User: The target is a bacterial guanine deaminase: MPESTTNGVITPEDLMREAIKVCREGLAAGQSPFGCAIAIDSNIISRSHNTVMASTDVTAHAEVNAIRAANQELRNVFLEGAIVATTCEPCPMCMSALHWARVDTVYYGATIADAEGAGFNELQLPASEVLRIGQSTLKLKGDMLREECSDLFQQWLAMPERKVY
The starting design is an 88-residue minibinder: DPERYIRELRRIVERAKKRGGATKDEAKEFLSAIVKAIDEAEKSDLNEILDLLNQFREVYARKYGYKDEDLRALRGKAYSLIQAKRRQ
Where do they meet?

Expert: The binder's third and fourth helices and the intervening loop cover target Ile40 and Leu74, a hydrophobic patch bordered by Asp41, Asn43, Glu73, Arg75, Asn76 and Glu80. All structures and outcomes here are computed rather than measured, and real binding may differ.

User: The first round changes binder asparagine 47 to glutamine, tyrosine 66 to asparagine and tyrosine 79 to serine. On the target, the first touches Arg75, the second Glu80, Gly81 and Asp104, and the third Ile40, Asn43 and Leu74. Does the hold loosen?

Expert: Yes, the predicted hold is greatly reduced, and no reliable placement emerges. Losing two aromatic rings probably removes substantial packing.

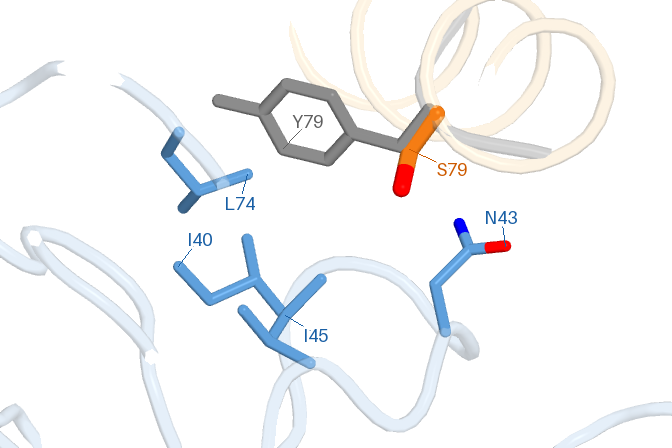
Tyrosine 79 to serine, overlaid on the earlier pose near target Ile40 and Leu74, with the old side chain gray, the new orange and target residues blue. In every panel, a dashed line is a polar contact in that particular model; some don't hold up in repeat predictions, and the text doesn't count them.

User: Binder Asn54 hydrogen-bonds to target Leu74, Arg75 and Asn76, and binder Gly76 to target Asn43. Before I order asparagine 54 to serine, glycine 76 to glutamine and tyrosine 79 to isoleucine, do they hurt?

Expert: Yes, predicted binding suffers. The binder relocates: Ser54 meets target Pro12, Glu13 and Met144, Ile79 meets target Val9, and Gln76 finds no lasting partner. Losing the asparagine's hydrogen bonds may unseat it.

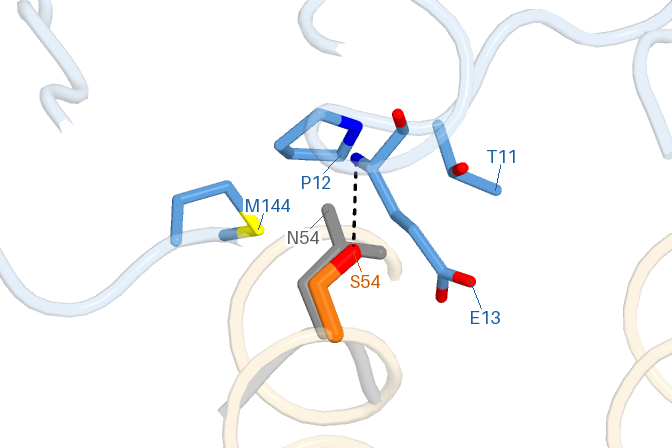
Asparagine 54 to serine near target Pro12, Glu13 and Met144, with the old binder overlaid on the new pose.

User: Binder Leu50 rests against target Leu74 and Arg75. Is leucine 50 to glutamine deleterious alongside asparagine 54 to histidine and tyrosine 66 to arginine?

Expert: Yes, severely in the prediction, which leaves the placement uncertain. Polar glutamine may suit that hydrophobic contact poorly, though its effect isn't isolated.

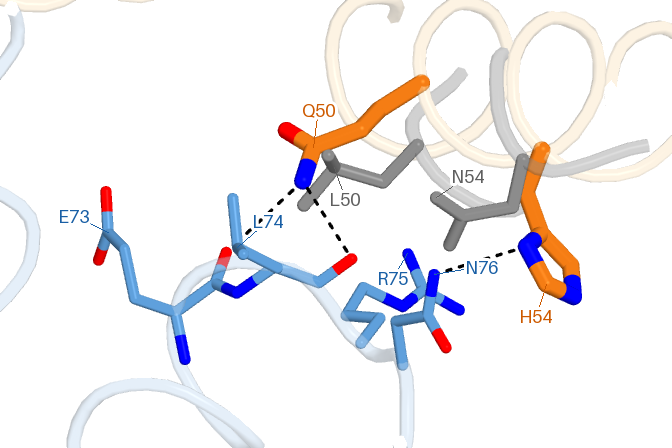
Leucine 50 to glutamine and asparagine 54 to histidine, near target Leu74, Arg75 and Asn76.

User: The binder's own Arg75 pairs with target Asp41 and bonds to target Glu80's backbone, while binder Gln83 bonds to target Ile44's backbone. Do arginine 75 to valine, tyrosine 79 to methionine and glutamine 83 to glutamate strengthen binding?

Expert: No, modelled binding weakens sharply, without a dependable pose. Removing a positive charge and adding a negative one probably suits this acidic surface badly.

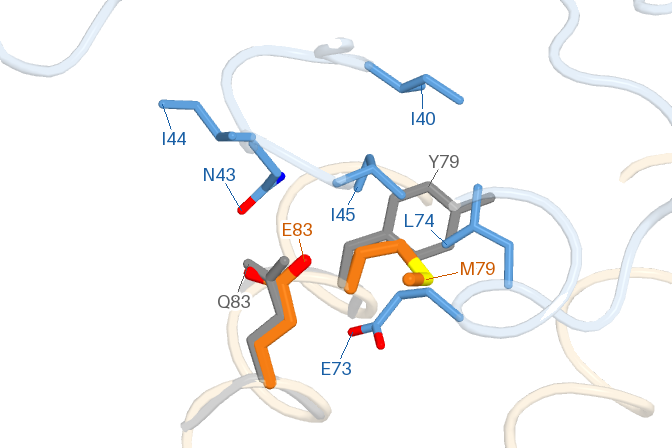
Tyrosine 79 to methionine and glutamine 83 to glutamate, overlaid on the earlier pose near target Ile44 and Glu73.

User: Binder Asp51 forms a salt bridge with target Arg75. With aspartate 51 to valine, tyrosine 79 to aspartate and glutamine 83 to valine, is less affinity retained?

Expert: Yes, far less is predicted, and the docking is unresolved. Valine cannot form that bridge, and burying aspartate against hydrophobic residues is probably costly.

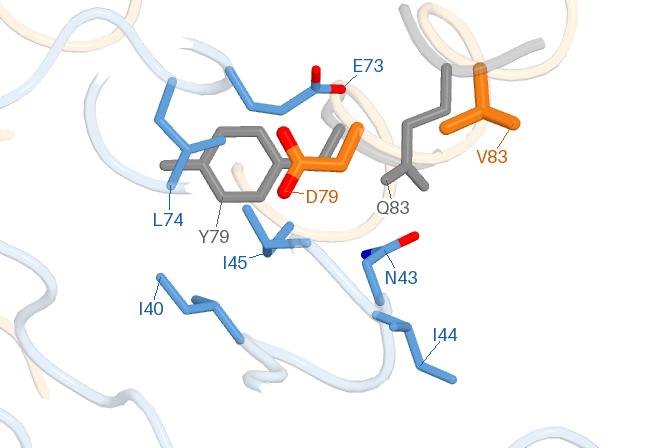
Tyrosine 79 to aspartate and glutamine 83 to valine, overlaid on the earlier pose near target Ile40, Ile44 and Leu74.

User: If leucine 50 to tyrosine, aspartate 51 to leucine and tyrosine 79 to alanine, all facing target Leu74 or Arg75, were the only differences, would binding stay the same?

Expert: No, it is expected to fall steeply, with no clear pose. Lost charge pairing and mismatched side-chain sizes could both contribute.

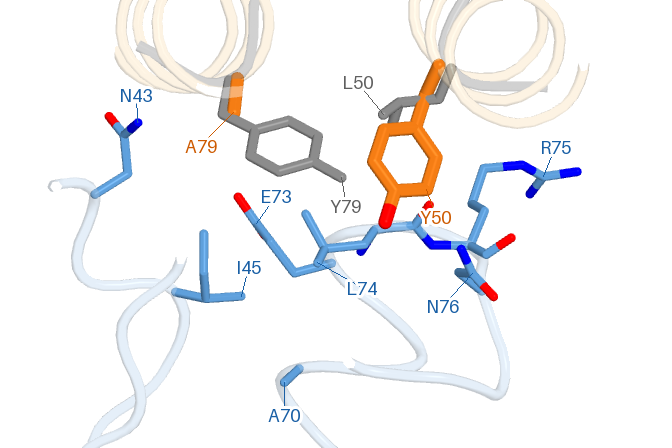
Leucine 50 to tyrosine and tyrosine 79 to alanine, overlaid on the earlier pose near target Leu74 and Arg75.

User: Binder Arg72 forms a salt bridge with target Asp41. Do asparagine 47 to tyrosine, leucine 50 to valine and arginine 72 to tyrosine reduce the hold?

Expert: Yes, the computed hold drops greatly, and no arrangement is trustworthy. Valine may reach too little of the target, and tyrosine cannot replace arginine's charge.

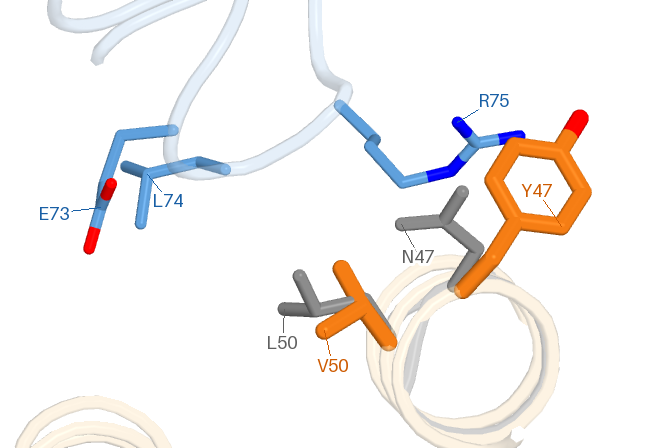
Leucine 50 to valine and asparagine 47 to tyrosine, overlaid on the earlier pose near target Leu74 and Arg75.

User: Would asparagine 47 to glutamine and aspartate 51 to glutamate, beside target Arg75, plus arginine 72 to lysine, beside target Asp41, hurt binding?

Expert: Yes, predicted binding suffers badly. Binder Gln47 and Glu51 preserve their contacts, but Lys72 only grazes target Asp41. The binder's loop also loses packing against target Glu80 and its bridge to target Asp104, suggesting that geometry matters even when charge is conserved.

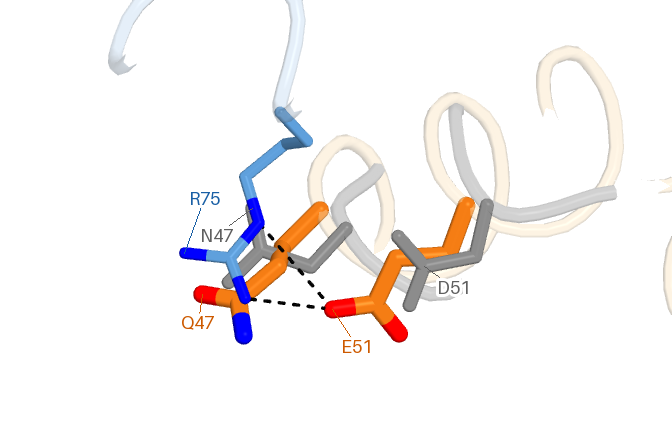
Asparagine 47 to glutamine and aspartate 51 to glutamate, beside target Arg75.

User: Are asparagine 47 to aspartate, asparagine 54 to methionine and arginine 75 to alanine deleterious? The originals touch target Arg75, Asn76 and Asp41, respectively.

Expert: Yes, they are predicted to be. Binder Asp47 gains a salt bridge to target Arg75, but Met54 and Ala75 make scant contact. The binder shifts, and its Leu50 and Asp51 lose that arginine. The lost polar anchors probably outweigh the new bridge.

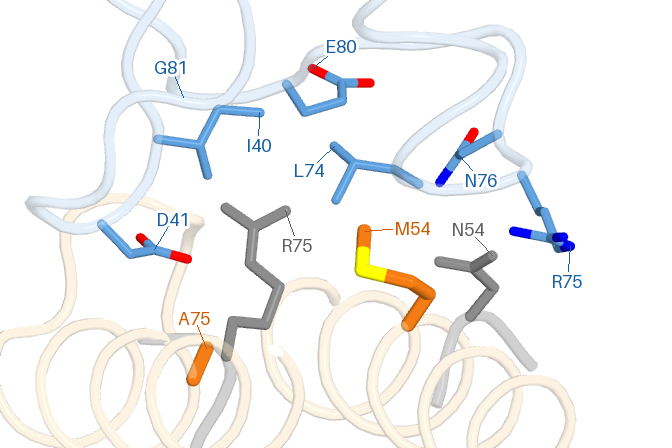
Asparagine 54 to methionine and arginine 75 to alanine, near target Asp41, Asn76 and Glu80.

User: Binder Arg86 holds target Glu73 by a salt bridge and a backbone hydrogen bond. Do arginine 72 to glutamine, tyrosine 79 to aspartate and arginine 86 to methionine bring stronger binding?

Expert: No, computed binding is much weaker, with no settled placement. Removing two arginines and adding an acid probably undermines attraction to the target's carboxylates.

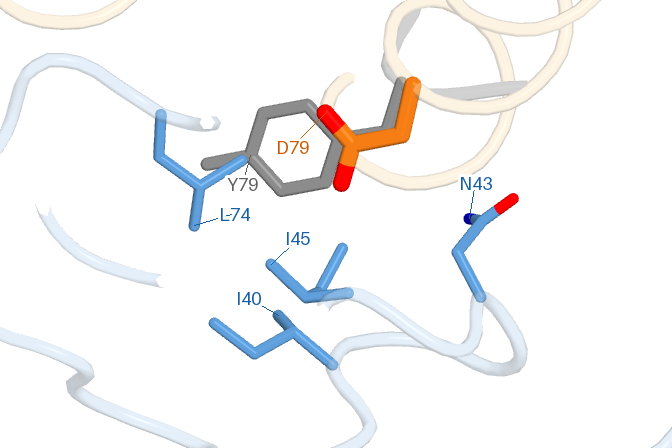
Tyrosine 79 to aspartate, overlaid on the earlier pose near target Ile40 and Leu74.

User: Binder Lys67 pairs with target Asp104, near target Lys139. Do asparagine 47 to glutamate, asparagine 54 to tryptophan and lysine 67 to histidine leave less affinity?

Expert: Yes, much less is expected, and the pose is doubtful. Tryptophan, like the other replacements at 54, probably cannot reproduce asparagine's hydrogen bonds.

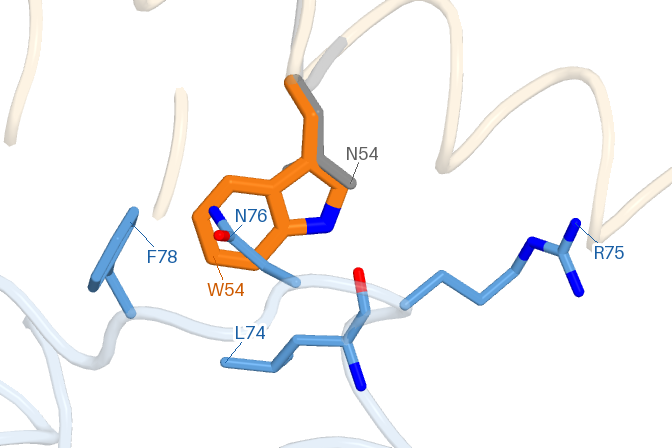
Asparagine 54 to tryptophan, overlaid on the earlier pose near target Leu74 and Asn76.

User: Where the binder touches target Asp41, Glu80 and Asn43, would arginine 72 to lysine, arginine 75 to lysine and glycine 76 to histidine leave binding unchanged?

Expert: No, predicted binding decreases greatly. Binder His76 adds hydrogen bonds to target Asp41 and Asn43, but only Lys75 bridges to that aspartate, and the bond to target Glu80's backbone disappears. Lysine may lack arginine's ability to engage several partners.

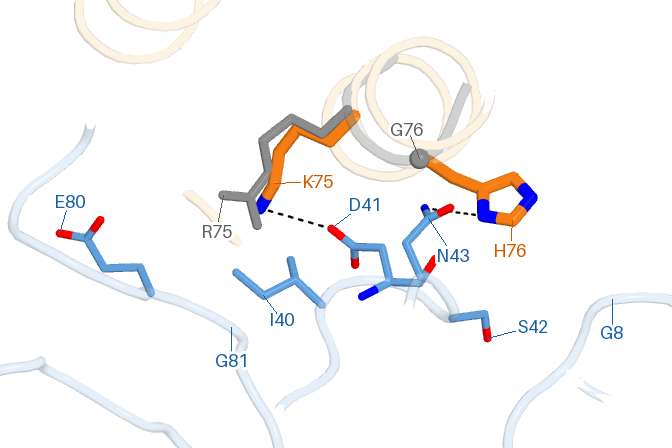
Arginine 75 to lysine and glycine 76 to histidine, near target Asp41, Asn43 and Glu80.

User: Do glutamate 14 to phenylalanine, lysine 18 to arginine and arginine 19 to asparagine loosen the hold? These residues in the binder's first helix have no lasting target contacts.

Expert: Yes, the modelled hold is reduced. They remain off the interface, while binder Tyr79 trades target Ile40 for Ile45 and Glu73, and binder Ser80 loses its backbone bond to target Asn43. The contacts don't explain this distant effect.

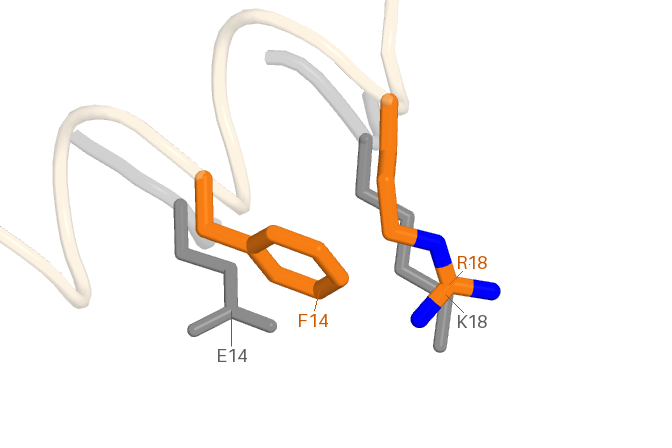
Glutamate 14 to phenylalanine and lysine 18 to arginine, with no target residue close enough to draw.

User: Before I order tyrosine 66 to tryptophan, serine 80 to lysine and glutamine 83 to leucine, do they hurt? The originals touch target Glu80, Asn43 and Ile44, respectively.

Expert: No, they help predicted binding, and this becomes the working design. Binder Trp66 lies against target Glu80, Lys80 keeps the backbone bond, and Leu83 meets target Glu73. Better packing may outweigh the salt bridges that binder Lys67 and Arg72 lose, though no substitution is isolated.

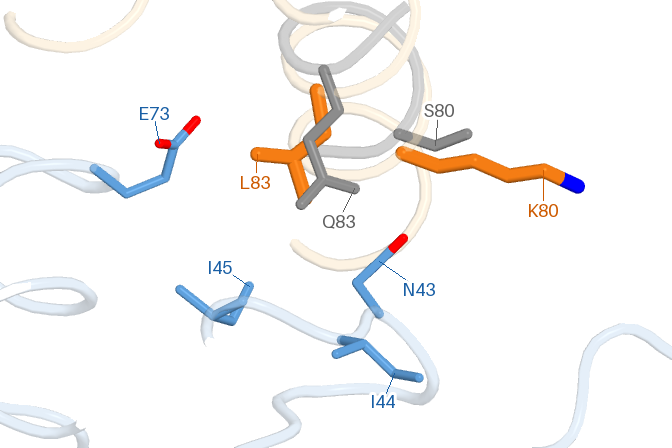
Glutamine 83 to leucine and serine 80 to lysine, near target Asn43, Ile44 and Glu73.

User: From there, is leucine 50 to phenylalanine, against target Leu74 and Arg75, deleterious with leucine 83 to tyrosine and arginine 86 to methionine, both against target Glu73?

Expert: Yes, strongly so in the prediction, with no credible docking. The rings may crowd the interface, and methionine cannot form a salt bridge.

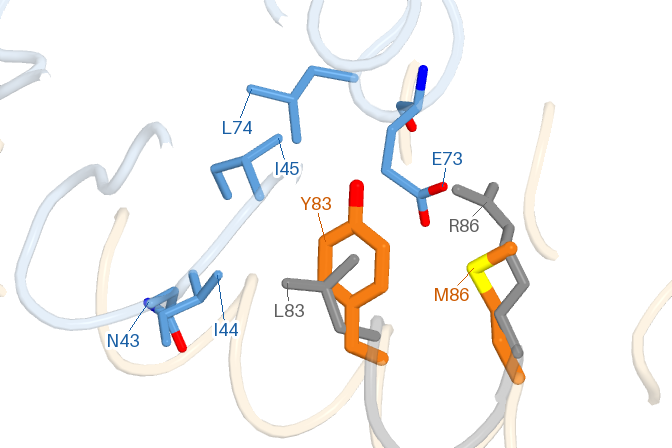
Leucine 83 to tyrosine and arginine 86 to methionine, overlaid on the earlier pose near target Glu73.

User: Binder Lys67 now just brushes target Asp104, while binder Arg75 and Tyr79 both contact target Ile40. Do lysine 67 to asparagine, arginine 75 to leucine and tyrosine 79 to valine strengthen binding over the working design?

Expert: No, predicted binding weakens. Binder Asn67 stays marginal and Val79 still reaches target Asn43 and Leu74, but Leu75 hardly engages. Losing arginine's polar contacts is a plausible cause.

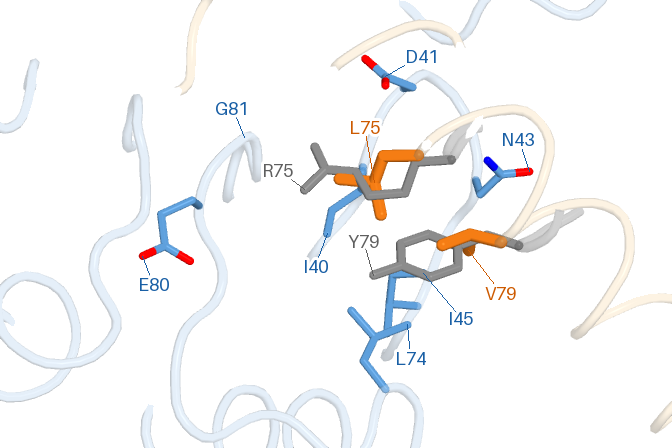
Tyrosine 79 to valine and arginine 75 to leucine, near target Ile40, Asp41 and Leu74.

User: Binder Asn47 still touches target Arg75, binder Arg57 pairs with target Glu80, and binder Tyr79 covers the hydrophobic patch. Would asparagine 47 to aspartate, arginine 57 to leucine and tyrosine 79 to isoleucine leave binding the same?

Expert: No, predicted binding increases greatly, and all three are kept. Binder Asp47 adds a salt bridge to target Arg75, Ile79 sits against target Asn43 and Leu74, and Leu57 has no regular partner. Asp47 and Ile79 each appear in a losing round that also replaces binder Asn54, so any benefit may depend on that anchor.

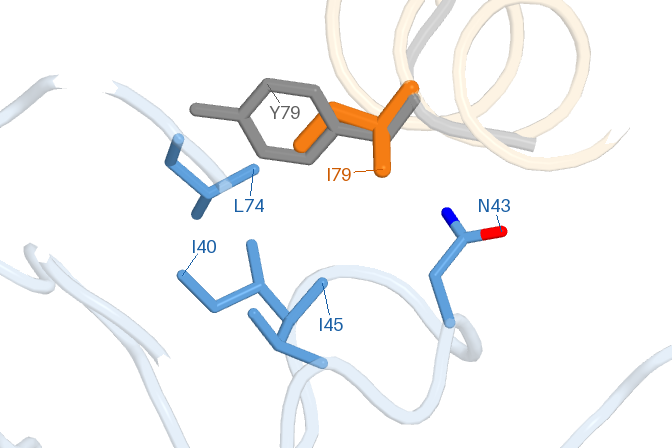
Tyrosine 79 to isoleucine, near target Ile40, Asn43 and Leu74.

User: Which design comes out best?

Expert: The one combining Asp47, Leu57, Trp66, Ile79, Lys80 and Leu83, predicted to bind far better than the start, with a confidently modelled interface: DPERYIRELRRIVERAKKRGGATKDEAKEFLSAIVKAIDEAEKSDLDEILDLLNQFLEVYARKYGWKDEDLRALRGKAIKLILAKRRQ

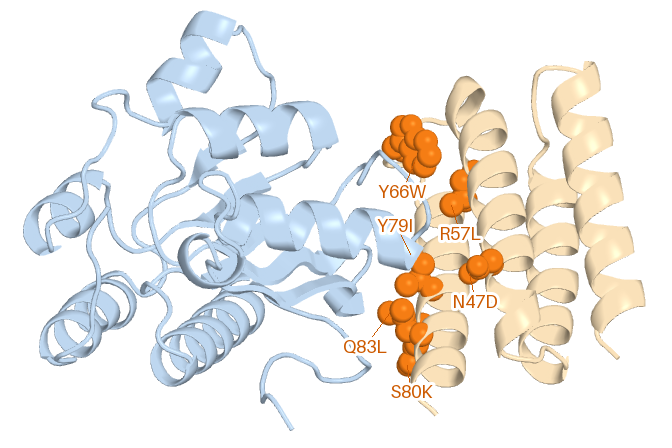
The final complex, with the target pale blue, the binder pale orange and side chains that differ from the start as orange spheres.

User: What does this target want from a binder?

Expert: The predictions favor charge partners around a hydrophobic center. Binder Asp47 and Asp51 pair with target Arg75, binder Arg75 with target Asp41, and binder Arg86 with target Glu73. Binder Asn54 and the Gly76 backbone supply hydrogen bonds. Medium aliphatic side chains suit binder positions 50 and 79, against target Leu74, and 83, against target Glu73, while an aromatic at 66 covers target Glu80.

They disfavor combinations that replace binder Leu50, Asn54 or the arginines at 72, 75 and 86, or that put a tiny or acidic residue at 79. Because every round combines substitutions, each single-position preference remains an inference.